Target, an FlgD Ig-like domain-containing protein from Candidatus Cloacimonas sp. (possibly a single domain of it): MEKSAPVKLDIYNIKGQKVRSLADEVYTGRIHAIDWDAKDDHGRACSSGVYYLRVISGGMSSKHKMLLIK

Starting binder, a nanobody numbered sequentially along its chain: QVQLVESGGGPVEAGGSLRLSCAASGRTTSNLAMAWFRQAPGKEREFLSVLRMSDGRTSIADSVKGRFTMSRDPAKITVYLQMNGLKPEDTAVYYCAAKHLPPGSNVILEELIKDWGQGTQVTVSS

Modelled complex:
């Protein structure tokens, strides 16, 4: 596994709709914190609540429950 | 670490109300967020609500919006979950959780929450 493989970070709402793509840069660590401005891909504010962060790297993906408090 | 103690659970008839309390102690700061979750047997833990102690802002899950409200006692580090219109499907163990947020942060990854209470049982009968 390449430790410097590109990482794609996508945010989905509870209905399974993608609301934001955050990054496609090199990611070399564990997820410790995610900076999200609470805006969708069109710059519109997302409501507080439950979202899922999908992390895709090297053909593998993981999903992480995320709580937004605005 | 933050120590959390839930109270207020118990049996209740459908249509009834309960108020849960969660008191926090230990290492607490103004950047503390406190949350309510529940877990029914055989189901995944379900987020219900979260409150940021610094400004009292809350978020509540759509599944309980209009029936449940979260509030705080600003003189104590204590939060409440007011549950109205209870249904048998609300039967679960209810957990309090806490996480310190960096200043300006508005996101919590649930898997990174380390401070949990022991849970309080709510049983709703018809």
């Amino acid at each position: 596994m390449e430790k410097s493989a590109p990482v794609k970070l996508d945010i989905y709402n509870i209905k399974g709709q993608k609301v934001r793509s955050l990054a496609d840069e090199v990611y070399t660590g564990r997820i410790h914190a995610i900076d999200w401005d609470a805006k969708d891909d069109h710059g519109r504010a997302c409501s507080s609540g439950v979202y899922y962060l999908r992390v895709i790297s090297g053909g593998m993906s993981s999903k992480h429950k995320m709580l937004l408090i605005k | 670490q933050v120590q959390l103690v839930e109270s207020g659970g118990g049996p209740v008839e459908a249509g009834g109300s309960l108020r849960l309390s969660c008191a926090a102690s230990g290492r607490t700061t103004s950047n503390l967020a406190m949350a309510w979750f529940r877990q029914a047997p055989g189901k995944e833990r379900e987020f219900l609500s979260v409150l940021r102690m610094s400004d009292g802002r809350t978020s509540i899950a759509d599944s309980v919006k209009g029936r449940f409200t979260m509030s705080r006692d600003p003189a104590k580090i204590t939060v409440y979950l007011q549950m109205n219109g209870l249904k048998p499907e609300d039967t679960a163990v209810y957990y309090c959780a806490a996480k310190h947020l960096p200043p300006g942060s508005n996101v919590i990854l649930e898997e990174l929450i380390k401070d949990w209470g022991q849970g309080t049982q709510v049983t709703v009968s018809s």

The site centered on a target strand running from His64 to Leu68. The binder's CDR3 lay alongside it, with residues 106, 108 and 110 making backbone hydrogen bonds to target Ile69, Leu67 and Lys65. Neighboring CDR3 side chains reached target Ile31, His32, Trp36, His64 and Met66, while CDR2 and framework Phe47 met the target around Ser48, Val50 and Lys70. All structures and binding effects described here were computed, not measured. Each trial modified the baseline, the best design up to that point.

Trial 1 combined Arg52 to Met, Val107 to Leu and Leu112 to Tyr, and in simulations the variant bound about as favorably as the baseline. Met52 settled against target Ile69, Leu107 added target Leu68 to its contacts with Trp36 and Met66, and Tyr112 stayed on target His32. Binder Ser59 lost its hydrogen bond to target Gly49, and binder Asn106 left Leu68, so gains and losses may have canceled. None was kept.

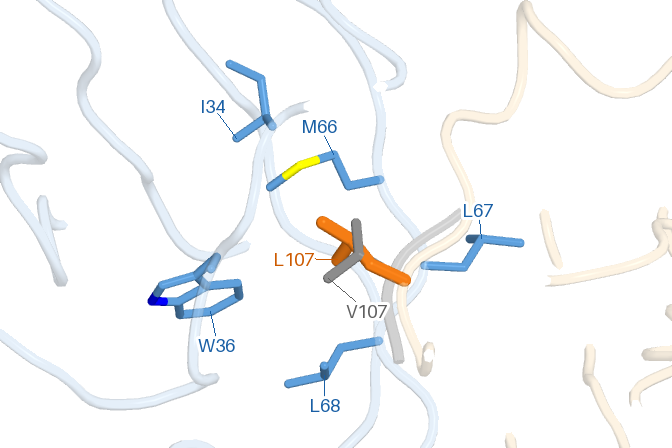
Val107 to Leu, with the old side chain gray, the new one orange, and target residues including Trp36, Met66 and Leu68 blue. The close-ups each come from a single predicted structure, whose polar contacts are dashed; the text goes by what most predictions agree on, which may be fewer bonds.

Trial 2 changed Glu111 to Thr, which lowered predicted affinity sharply and was discarded. The glutamate had rested against target His64 and hydrogen bonded to it, whereas threonine hardly reached it. The position apparently needed a longer polar side chain.

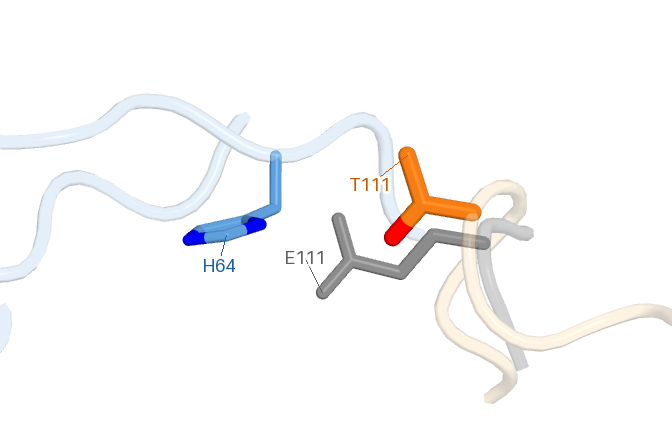
Glu111 to Thr, beside target His64.

In trial 3, after Leu112 to Ser, modeled binding was essentially unchanged. Leucine had lain against target His32, and serine made no lasting contact, suggesting that this packing contributed little. The baseline retained leucine.

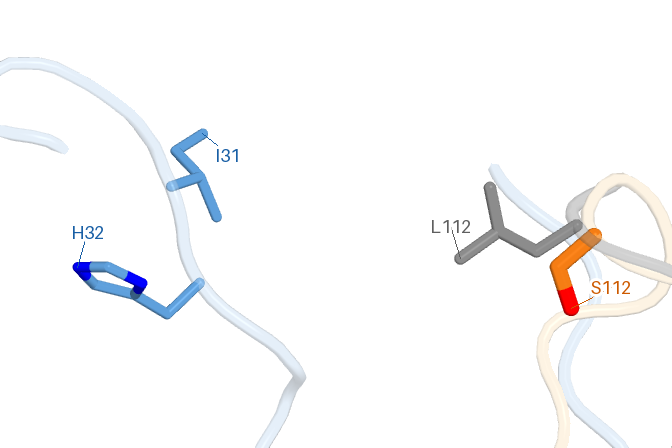
Leu112 to Ser, near target Ile31 and His32.

Trial 4 tested Arg57 to Tyr, Ile108 to Leu and Leu112 to Phe against the baseline, and the computed result was far worse. The original residues had touched target Lys70, Leu67 and Ile69, and His32, respectively. The variant could not be placed reliably on the target, so its contacts offered no explanation. No single substitution could be blamed, and all were dropped.

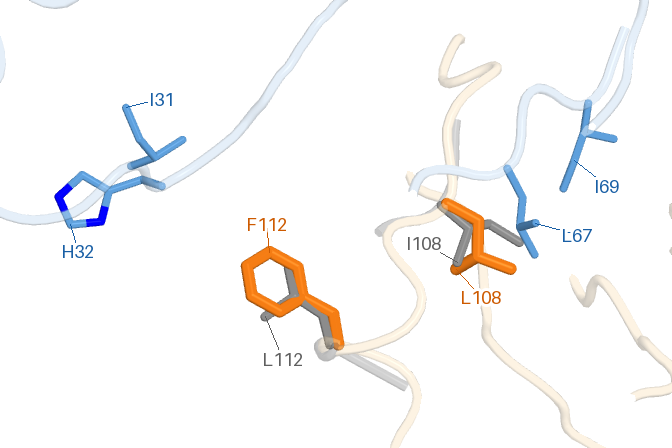
Ile108 to Leu and Leu112 to Phe, with target Ile31, His32, Leu67 and Ile69.

In trial 5, Leu109 to Phe was predicted to enhance affinity relative to the baseline. Leucine had touched target Ile31 and Met66; the ring kept these and also reached Leu53 and His64. It probably filled this largely hydrophobic patch more completely, outweighing the loss of binder Asn106's contact with target Leu68. Phe109 entered the baseline.

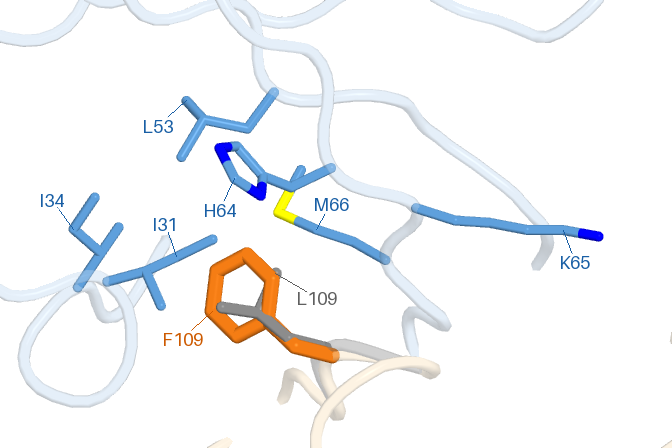
Leu109 to Phe, among target Ile31, Leu53, His64 and Met66.

Trial 6 changed Arg57 to Ser, and the simulated complex was about as favorable as the baseline. Arginine had leaned on target Lys70, while serine only grazed Ile69 and Lys70. A contact between like charges may have been worth little. Arginine stayed.

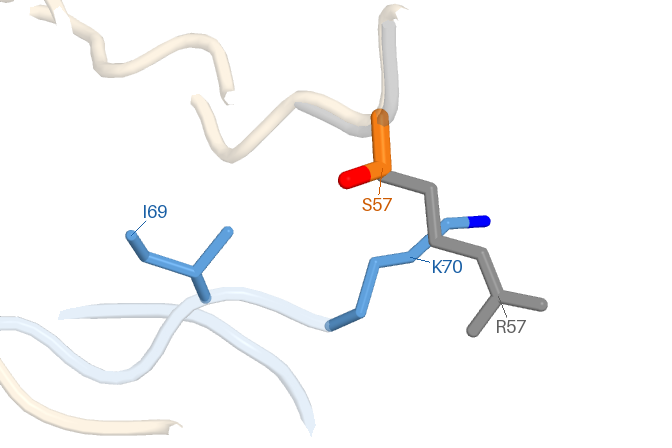
Arg57 to Ser, near target Ile69 and Lys70.

Trial 7, Phe109 to Pro, greatly reduced predicted affinity and was rejected. Proline held on to target Ile31 but gave up Leu53, His64 and Met66. Besides vacating the patch, its constrained backbone may have suited the extended CDR3 segment poorly.

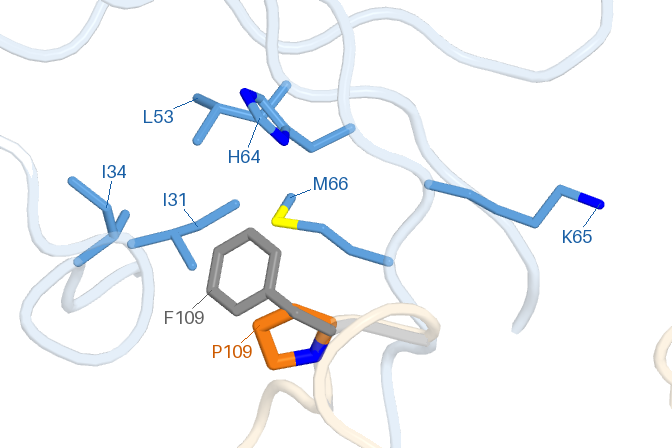
Phe109 to Pro, with target Ile31, Leu53, His64 and Met66.

In trial 8, modeled binding weakened after Val107 to Ala. Valine had packed against target Trp36 and Met66, whereas alanine merely brushed Leu67 and Leu68. A methyl group was probably too small to cover that nonpolar surface, and valine remained.

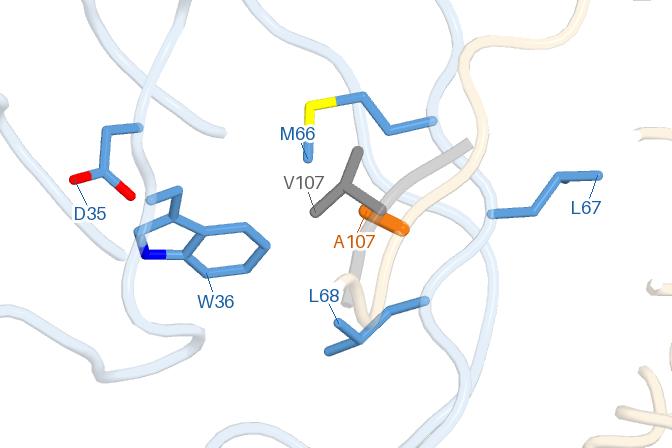
Val107 to Ala, with target Trp36, Met66, Leu67 and Leu68.

Trial 9 combined Phe109 to Ile, Glu111 to Asp and Leu112 to Tyr, for a computed result worse than the baseline. Ile109 kept only target His64 among the ring's partners. Asp111 preserved the hydrogen bond to His64 but no longer packed against it or target Ile31, and Tyr112 touched target Ile31 and His32 as leucine had. Reduced packing at 109 and 111 was a plausible cause, though the effects could not be separated. None was carried forward.

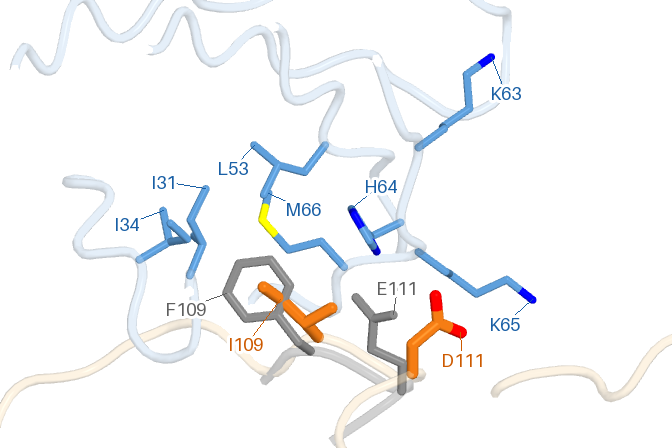
Phe109 to Ile and Glu111 to Asp, with target Ile31, Leu53, His64 and Met66.

In trial 10, Thr58 to Asn was predicted to preserve affinity. Threonine had scarcely met target Ser48, and asparagine had no consistent partner. A new hydrogen bond from binder Ser59 to the target Ser48 backbone brought no evident benefit, and the baseline stood.

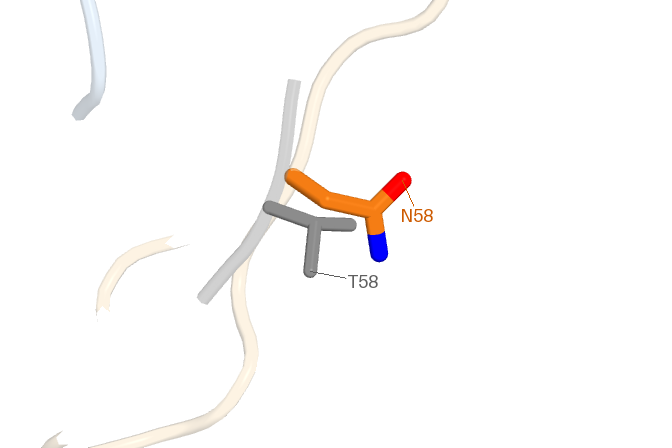
Thr58 to Asn, with no target residue close enough to be drawn.

Trial 11 changed Leu101 to Val, and in simulations the variant matched the baseline closely. Neither side chain engaged the target steadily, which probably explained the indifference. Leucine was retained.

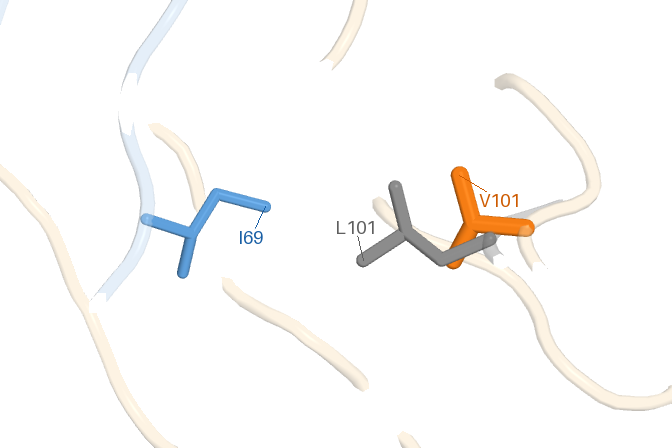
Leu101 to Val, with target Ile69.

Trial 12, Val107 to Tyr, raised predicted affinity. Tyrosine kept valine's contacts with target Trp36 and Met66, added Leu68, and hydrogen bonded to the target backbone at Ile34 and Trp36. Leucine had reached the same nonpolar residues in trial 1 without a net gain, albeit alongside other substitutions, so the hydrogen bonding may have made the difference. Tyr107 joined the baseline.

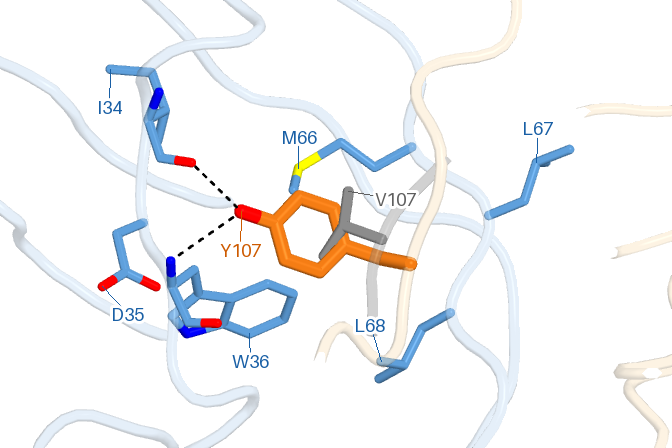
Val107 to Tyr, with target Ile34, Trp36, Met66 and Leu68.

In trial 13, after Ala33 to Val, Asp55 to Asn and Asn106 to Asp, modeled binding improved. Val33 packed against target Ile69, which alanine had only skimmed, and Asn55 came just within reach of target Lys70. Asp106 kept the backbone bond to Ile69 and gained contact with Lys70, whose positive charge may have suited it. Binder Ser59 lost its hydrogen bond to target Gly49. The substitutions entered the baseline together, and none could be credited alone.

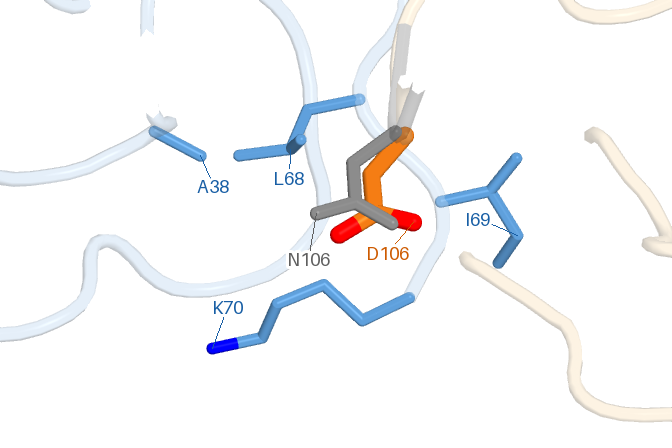
Asn106 to Asp, with target Leu68, Ile69 and Lys70.

Trial 14 tested Glu110 to Asp, and the computed outcome was worse than the baseline. Both acids made the backbone bond, packing and salt bridge with target Lys65, so the direct contacts did not explain the decline. Holding the bridge with a shorter side chain may have shifted the loop: binder Phe109 and Glu111 traded target Ile31 for His32, and binder Asp106 left target Lys70. Glutamate stayed.

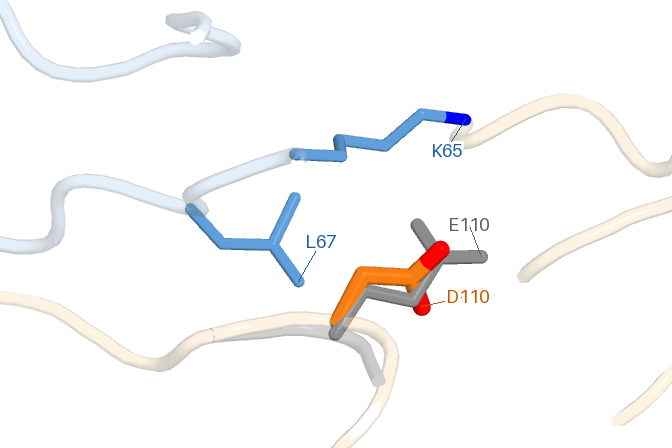
Glu110 to Asp, with target Lys65 and Leu67.

In trial 15, Ser59 to Met was predicted to leave affinity about level with the baseline. Methionine extended serine's contact with target Ser48 to Gly49, Val50 and Leu67. The broader contact brought no clear advantage, and it was not adopted.

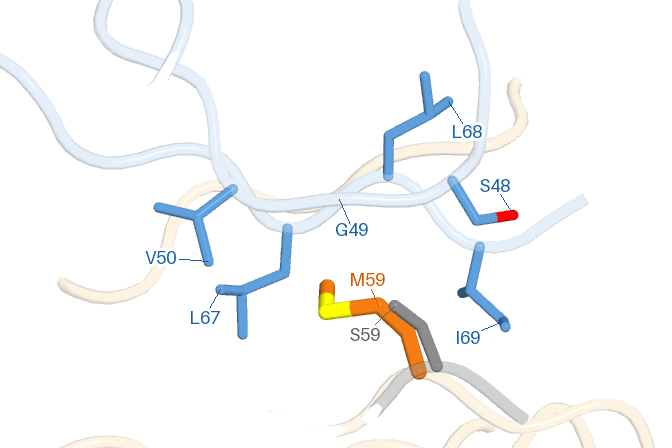
Ser59 to Met, with target Ser48, Gly49, Val50 and Leu67.

Trial 16 changed Ser59 to Ala, and this variant also bound about as favorably as the baseline in simulations. Alanine still touched target Ser48, while binder residues 109, 111 and 112 lost target Ile31. Similar shifts had accompanied Asp110, so they were a doubtful explanation for that decline. Position 59 appeared tolerant of both small and long side chains, and serine remained.

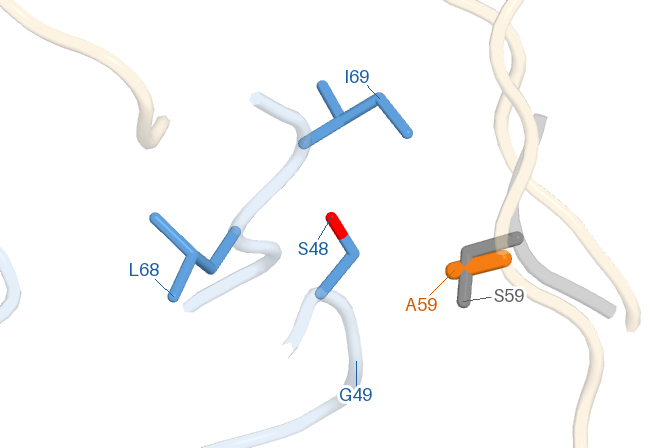
Ser59 to Ala, with target Ser48 and Gly49.

The best design overall came from trial 13 and carried Ala33 to Val, Asp55 to Asn, Asn106 to Asp, Val107 to Tyr and Leu109 to Phe. It was predicted to bind far better than the starting nanobody, with a confidently modeled interface.

Final binder: QVQLVESGGGPVEAGGSLRLSCAASGRTTSNLVMAWFRQAPGKEREFLSVLRMSNGRTSIADSVKGRFTMSRDPAKITVYLQMNGLKPEDTAVYYCAAKHLPPGSDYIFEELIKDWGQGTQVTVSS

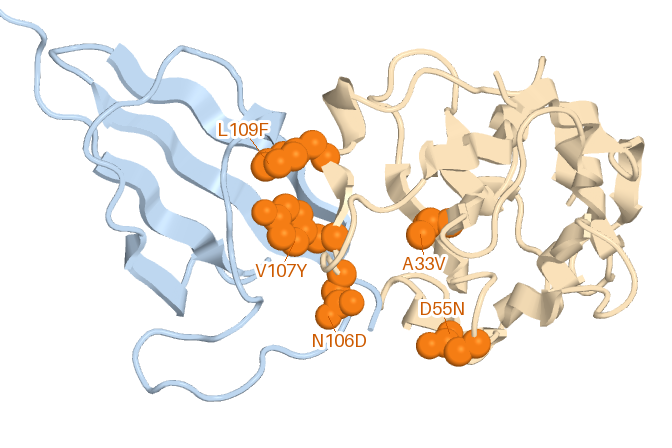
The whole final complex, with the target pale blue, the binder pale orange and side chains that differ from the start as orange spheres.

For this target, the predictions favored a CDR3 paired through its backbone with target Lys65, Leu67 and Ile69, with the main side-chain demands at binder positions 107 and 109 to 111. Position 107 did best with tyrosine, covering target Trp36 and Met66 while hydrogen bonding to the nearby backbone. Position 109 did best with phenylalanine, spanning target Ile31, Leu53, His64 and Met66. Glutamates were preferred at 110 and 111, facing target Lys65 and His64. Val33, Asn55 and Asp106 were favored as a group near target Ile69 and Lys70, while binder positions 57, 58, 59, 101 and 112 accepted the single substitutions tried without gain. The predictions argued against alanine at 107, proline at 109, shortening either glutamate, and combining Tyr57, Leu108 and Phe112.